Reading a minibinder's interface with an HMA domain

An isoleucine on a strand of the target, an HMA domain-containing protein from Actinomycetota, meets side chains from two helices of the starting 85-residue minibinder. Around it lie leucines, valines and several charged residues.

Target sequence: MNAKRQMKVGRETSEVTYIVLNMDSDHSETTVSDRLLANPGVDAVVVDLERKGVTVRGQHLDVLALRASIESVGYQAA

Starting binder: SSLRRYRRALERARTPEEVHAVLMHQLQELVRDNREKRAEVEREIPDPEARRAVLEAVEALYQQVFEEILDLAEEAREEIRRRAQ

Predicted structure:
Amino acid sequence: MNAKRQMKVGRETSEVTYIVLNMDSDHSETTVSDRLLANPGVDAVVVDLERKGVTVRGQHLDVLALRASIESVGYQAA
Amino acid sequence: SSLRRYRRALERARTPEEVHAVLMHQLQELVRDNREKRAEVEREIPDPEARRAVLEAVEALYQQVFEEILDLAEEAREEIRRRAQ
Repeated sequence: MNAKRQMKVGRETSEVTYIVLNMDSDHSETTVSDRLLANPGVDAVVVDLERKGVTVRGQHLDVLALRASIESVGYQAA
Repeated sequence: SSLRRYRRALERARTPEEVHAVLMHQLQELVRDNREKRAEVEREIPDPEARRAVLEAVEALYQQVFEEILDLAEEAREEIRRRAQ
């Protein structure tokens, strides 16, 4: 039933994008992606190195825990 | 006003490389502003549950700003392509 247009934002997140400025094209992409994939609910991680964007898709994503995961491997997330 | 300065810098950009440089500078500013805001929240809201809720709202706000910054850069790239024809 898709009749309701108002989305309930009860901390249920299926997609979030982080800016990771100190990420380069070699090892940092793999390191960040692998770490994020280890989090509960993560189905896919898409990296855009040109824009420094890391998009996480999944179910019931914890946006603060995902940010902490990126920071835990030495990168600054925004 | 930060977005106003960004829009003006994008208008001056003549090449995709110049757009990219303007974009990267703006993203550096966004990251710094986000970090400062989060630090402010950590200092000013001692209750852990309230603090978590505010930090989640901050995440949502900065996601919206990030999307706007990217949209504006893409518009600038499209304008450059149009003028090259």

That isoleucine is the target's I19. At the start, binder helix 2 lies over the target's I19, L21, K52 and A78, while helix 3 runs past its L64, R67, T17, I19 and R51. All structures and outcomes here are inferred from a model's predictions, not measured. Replacements are always in the binder, and each variant is made from and compared with the incumbent, the best design so far.

Should R38I+Q63K+E74K bind the target worse than the starting design?

Result: Yes, it is predicted to bind worse. The model cannot place it reliably, so only the old contacts offer clues. R38 lay against the target's R67, Q63 hydrogen-bonded to the backbone of target T17, and E74 formed a salt bridge with target R51. A lysine at 74 may turn that attraction into repulsion, though any of the replacements could be responsible.

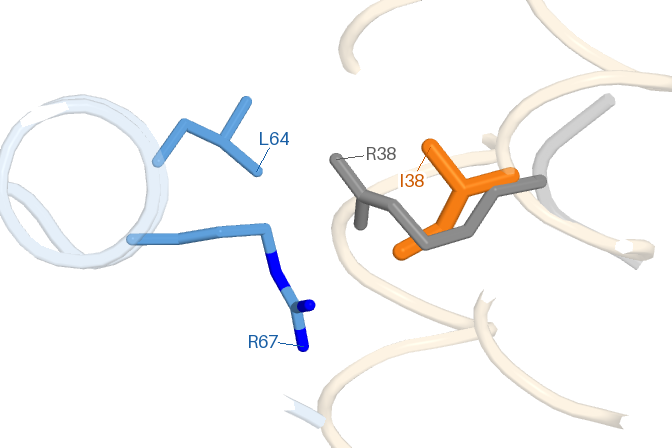
R38I on the incumbent's pose near target L64 and R67, with the old side chain gray, the new one orange and target residues blue. Throughout, dashed lines are the polar contacts of just the one model drawn; a bond that most other predictions lack is treated as absent in the text.

What would you expect L27Y+R35F+F66S to do to binding?

Result: Probably weaken it, by this prediction. No dependable pose emerges. L27 on helix 2 and F66 on helix 3 both covered the target's I19, while R35 only grazed its Q76. Bringing hydroxyl groups to that nonpolar patch may be costly.

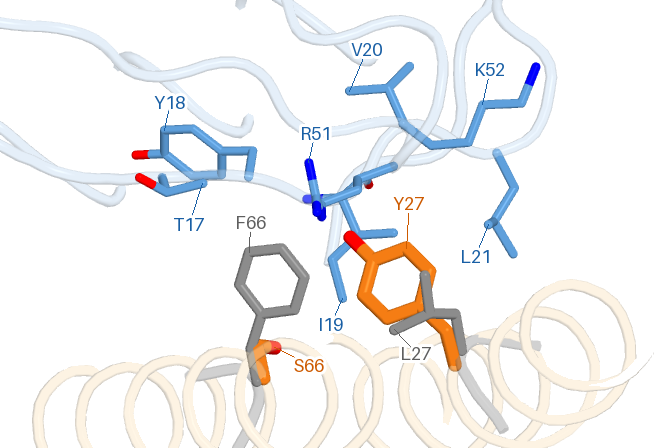
L27Y and F66S on the incumbent's pose, around target T17, I19 and L21.

What happens to binding with L27A+A53E?

Result: Predicted binding stays put, and the starting design remains the incumbent. A27 still reaches the target's I19, while E53 loses alanine's faint contact with target R11. The pose shifts, parting L30 from target I19, R52 from target L64 and Q63 from target T17. Position 27 apparently tolerates a small side chain.

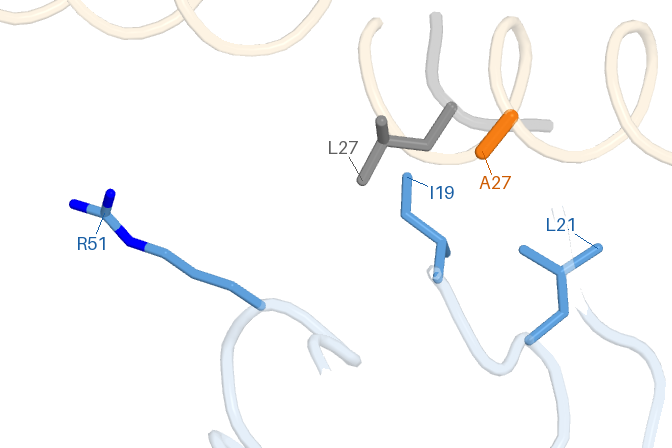
L27A beside target I19, L21 and R51.

Does M24K+V31I+N34H strengthen, weaken or preserve binding?

Result: It weakens it, by this estimate. The placement is too uncertain to read. All these positions are on helix 2: M24 rested against the target's K52, V31 against its I19, L21 and A78, and N34 brushed its R67 and A78. Setting lysine beside lysine is one plausible cause.

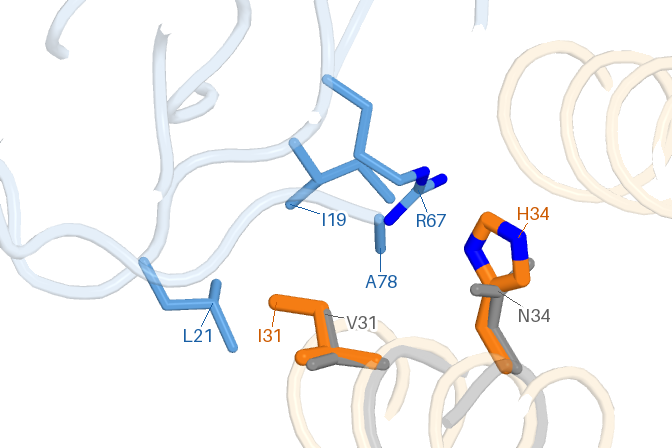
V31I and N34H on the incumbent's pose, near target I19, L21, R67 and A78.

Should A53E+E56L+F66A bind worse than the incumbent?

Result: No, it is predicted to bind far better, and it becomes the incumbent. E56 formed a salt bridge with the target's R11 but sat against its greasy L64 and near its acidic D62. Leucine keeps the L64 contact without the charge. A66 gives up phenylalanine's contacts with target T17 and I19, and E53 has no lasting partner.

The binder shifts, bringing L27, L30 and V31 onto the target's L21, A78 and Q76 respectively, while L30 leaves target I19 and E59 leaves target V63 and L64. A better chemical match at 56 and less bulk at 66 may both help, but neither is tested alone.

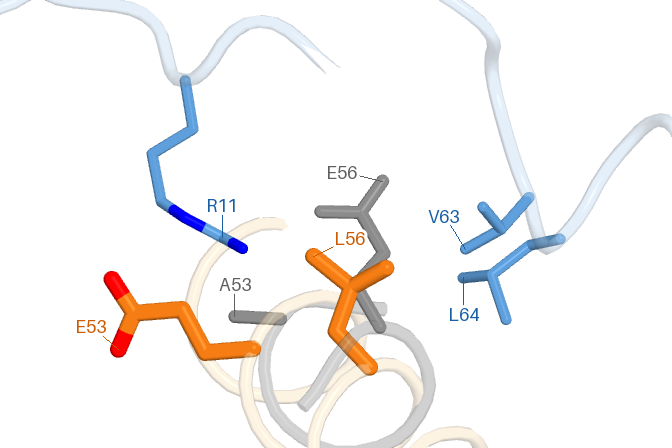
E56L and A53E with target R11, V63 and L64.

What would you expect from L27A+R77D?

Result: Stronger predicted binding, and both replacements are carried forward. R77, on helix 3, had no stable partner, whereas aspartate forms a salt bridge with the target's R51. Position 27 trades target L21 for I19. Elsewhere, H20 hydrogen-bonds to the backbone of target E50, L23 meets target R51, and E59 regains target V63. Since L27A appeared earlier without benefit, the charge reversal is the likelier cause, though the background has changed.

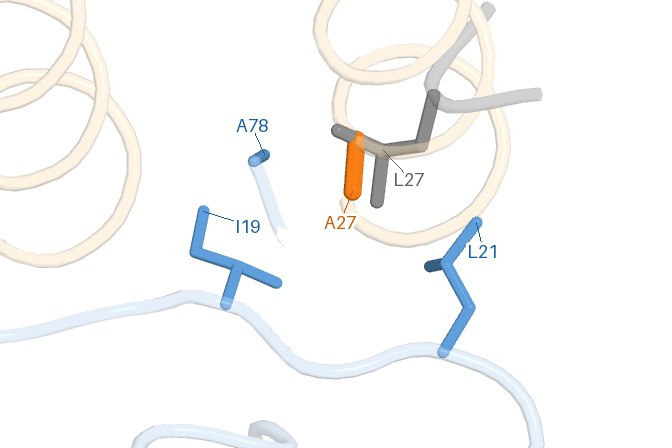
L27A among target I19, L21 and A78.

What happens to binding with V31M+N34Q+V54A?

Result: Predicted binding holds level, so the incumbent stays. M31 keeps valine's contacts with the target's L21, A77 and A78 but not Q76. The longer Q34 turns a glancing contact with target R67 into a hydrogen bond, and position 54 stays off the interface. H20 gains target K52 while I69 loses target I19, so the changes may offset each other.

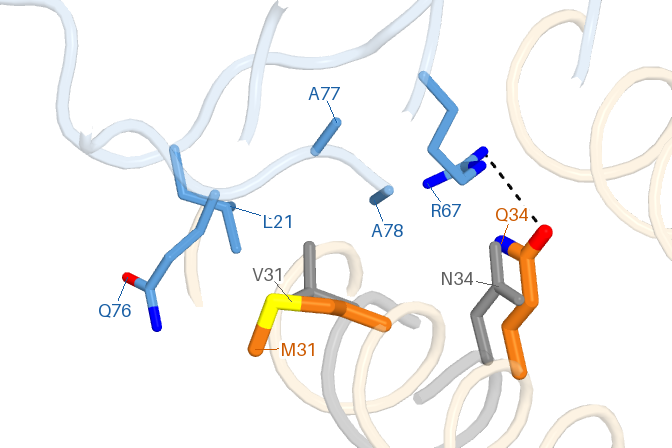
V31M and N34Q with target L21, R67 and Q76 to A78.

Does V31M+N34Q+A50E strengthen, weaken or preserve binding?

Result: It preserves it, by this estimate. M31 now retains all of valine's partners, Q34 again bonds to the target's R67, and H20 again meets its K52. Binder position 50 has no regular contact as alanine or glutamate.

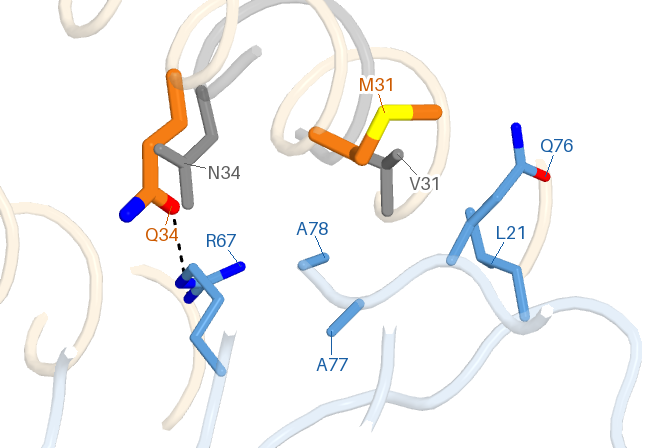
V31M and N34Q facing target L21, R67, Q76 and A78.

Should V31M+N34Q by itself bind worse than the incumbent?

Result: No, it is predicted to bind about the same. M31 touches the target's L21 and A78, and Q34 keeps its bond to target R67. By comparison, V54A and A50E were hiding nothing. An added hydrogen bond need not pay, perhaps because water serves these polar groups equally well.

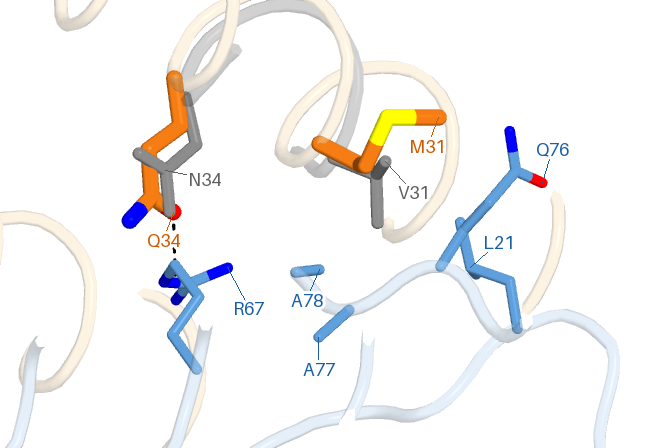
V31M and N34Q near target L21, R67, A77 and A78.

What would you expect N34W+L56I+A66I to do?

Result: Probably weaken binding, as modelled. W34 leans on the target's R67 and I56 still meets its L64. Position 66, which by now touches target I19 as alanine, reaches T17 and A78 too as isoleucine. Yet R52 and E59 both lose target L64. The extra bulk or branching may keep helix 3 from seating as before.

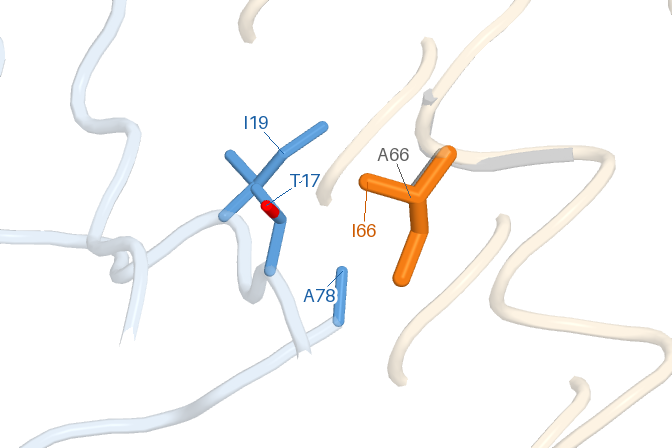
A66I against target T17, I19 and A78.

What happens to binding with Q28G+N34Y+Q63I?

Result: Predicted binding drops sharply. The model finds no convincing arrangement. Q28 lay against the target's L21, N34 skimmed its R67, A77 and A78, and Q63 touched its V16. Glycine may loosen helix 2, and tyrosine or isoleucine may fit poorly, but these effects cannot be separated.

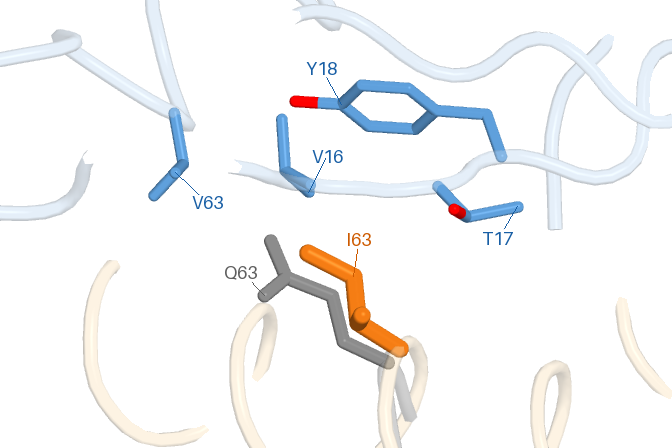
Q63I on the incumbent's pose, beside target V16, T17, Y18 and V63.

Does M24E+N34W+E59L strengthen, weaken or preserve binding?

Result: It weakens it, by this estimate. E24 gains a salt bridge with the target's K52, while L59 keeps contact with target V63, L64 and R67 but forfeits glutamate's salt bridge with R67. W34 lies on target R67 and A78, as L30 and V31 lose A78 and Q63 loses target V16. Tryptophan may be crowding out its neighbors, and the lost charge at 59 could add to the cost.

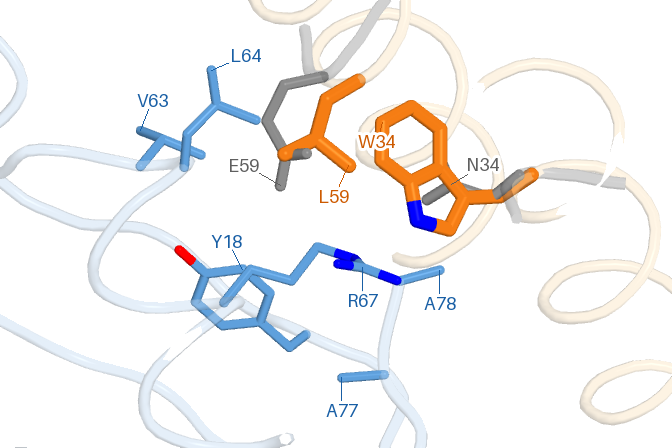
E59L and N34W near target V63, L64, R67 and A78.

Should N34Q+R38V+Q63E bind worse than the incumbent?

Result: Yes, worse in the prediction. Q34 bonds to the target's R67 as before, and E63 still touches its V16. R38, despite the like charge of target R67, lay against it and formed a salt bridge with target E71. Valine reaches neither, and E59 also loses some contact with R67. Since N34Q was tolerated earlier, suspicion falls on R38V or Q63E.

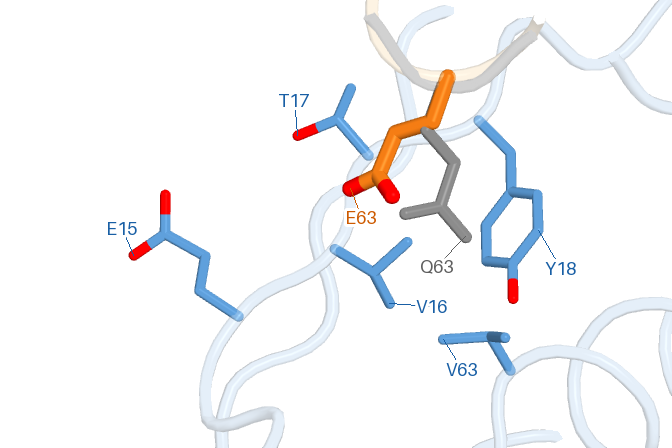
Q63E near target E15, V16, T17 and V63.

What would you expect from A9E+Q28S+N34Q?

Result: Probably no change in modelled binding. Position 9, on helix 1, is away from the target. S28 only grazes the target's L21, where glutamine made fuller contact, and Q34 again bonds to its R67. The contact at 28 therefore looks dispensable in this combination.

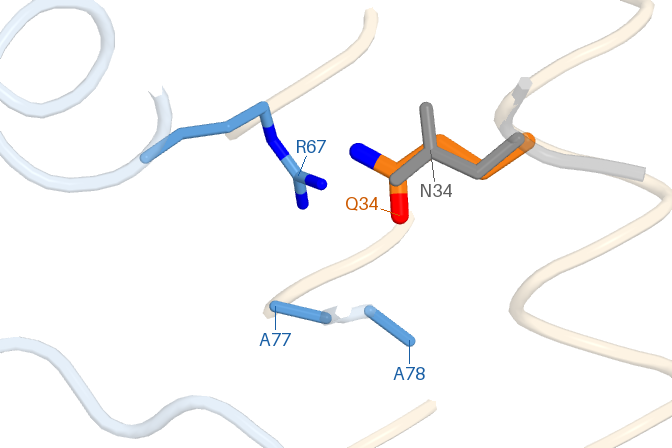
N34Q with target R67, A77 and A78.

What happens to binding with A73L+E74N?

Result: Predicted binding decreases. Leucine at 73 skims the target's R51 just as alanine did, while N74 retreats from glutamate's close contact with it. L23 also loses target R51, and H20 loses its hydrogen bond to target E50. The fit around this loop seems to suffer, whether from added bulk or lost charge.

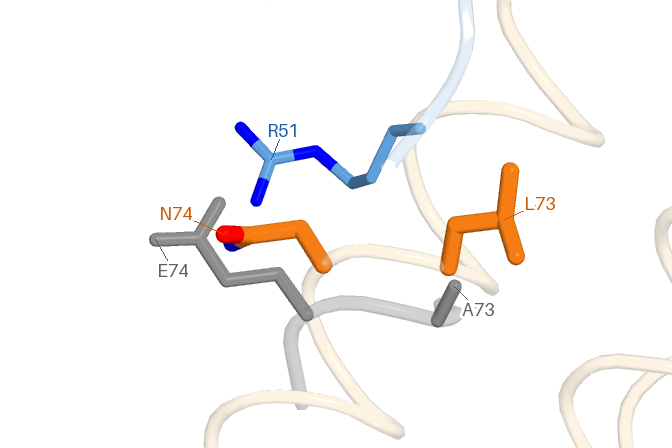
E74N and A73L beside target R51.

Does Y6V+A27L strengthen, weaken or preserve binding?

Result: It preserves it, by this estimate, and the incumbent stays. Position 6 is off the interface. L27 touches the target's L21 and K52 as well as I19, binder D71 and E74 form salt bridges with target R51, and Q63 bonds to the backbone of target T17. In exchange, H20, L23 and Q63 lose target E50, R51 and V16 respectively. This near reversal of L27A supports the inference that R77D drove the earlier gain.

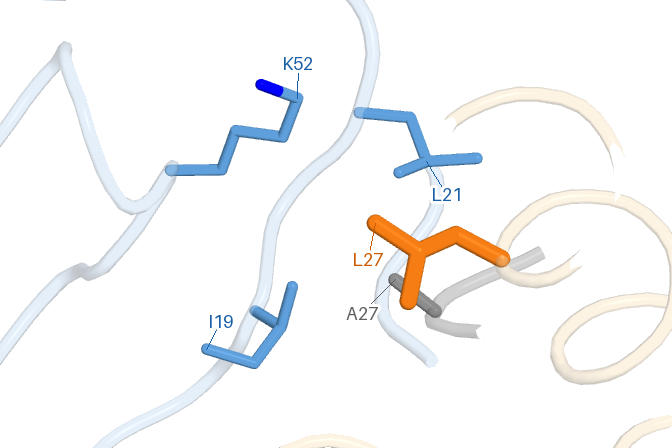
A27L with target I19, L21 and K52.

Should H20R+V31M+R38K bind worse than the incumbent?

Result: No, it is predicted to bind better, and it becomes the incumbent. R20 merely brushes the target's E50, losing histidine's hydrogen bond. M31 keeps target L21, Q76, A77 and A78. K38 stays near target R67 but gives up direct contact and the salt bridge with target E71. M24 gains target L21, while R52 and L55 lose target L64. These contacts do not explain the improvement, and V31M brought none in its earlier combinations.

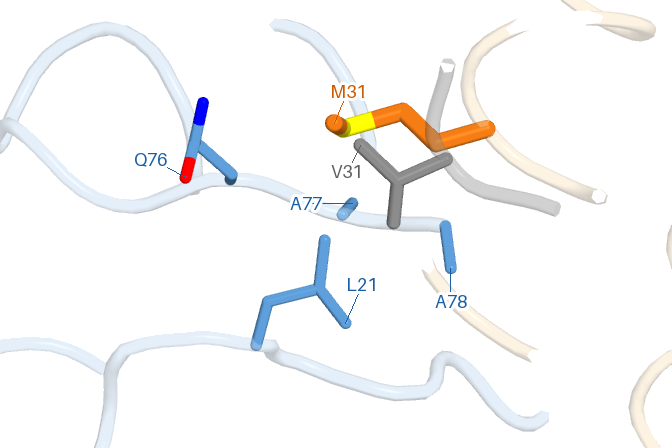
V31M against target L21, Q76, A77 and A78.

What would you expect A27K+L56R+A66R to do?

Result: Weaken predicted binding greatly. No trustworthy pose remains. A27 and A66 faced the target's I19, and L56 its L64. Long, positively charged side chains probably suit these nonpolar spots badly in both size and chemistry.

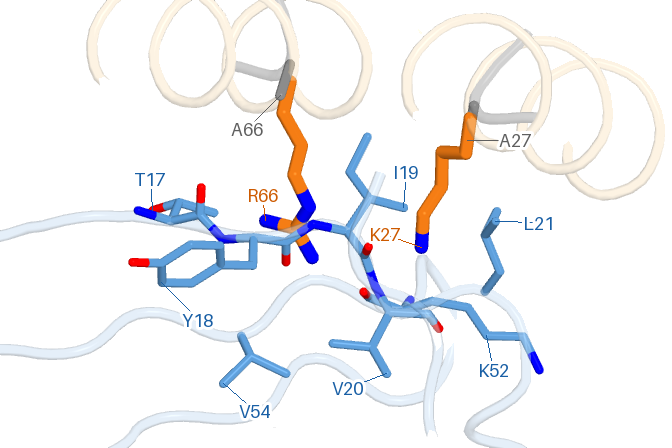
A27K and A66R on the incumbent's pose, around target T17, I19, L21 and K52.

The best design overall carries H20R+L27A+V31M+R38K+A53E+E56L+F66A+R77D. It is predicted to bind far better than the start, and the model is confident in its interface.

Final binder: SSLRRYRRALERARTPEEVRAVLMHQAQELMRDNREKKAEVEREIPDPEARREVLLAVEALYQQVAEEILDLAEEADEEIRRRAQ

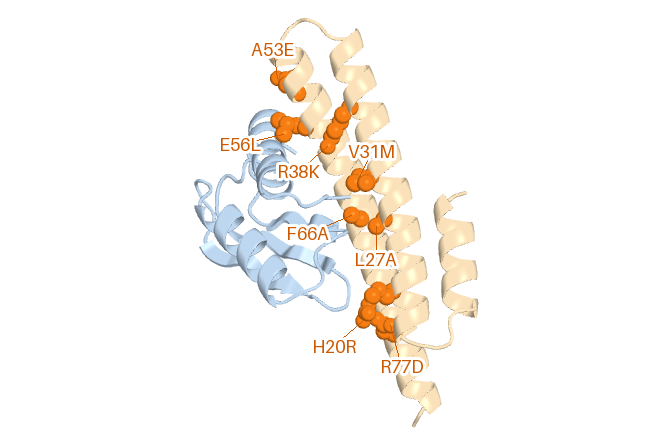
The final complex, with the target pale blue, the binder pale orange and side chains that differ from the start as orange spheres.

For this target, the predictions favor a nonpolar center. Binder A27, A66, I69 and L70 cover the target's I19, while M24, L30 and M31 work along its L21 and the loop from Q76 to A78. Alanine or leucine serves at 27, and valine or methionine at 31. Alanine at 66 and leucine at 56, against target L64, arrive together in the largest gain.

At the edges, they favor complementary charges: binder D77 and E74 by the target's R51, E59 by its R67, R52 by its D62 and R35 by its E71. Variants keeping a long basic residue at 38 and glutamine at 63 fare better than those replacing them, though neither position is isolated.

The combinations they disfavor put charge against target I19 or L64, aromatic residues at binder 34, glycine at 28, or lysine at 24 or 74, or remove the acid at 59 or 74. Each of these is an inference from replacements made together. Extra contacts alone are a poor guide, since a new hydrogen bond or salt bridge often comes with no predicted gain.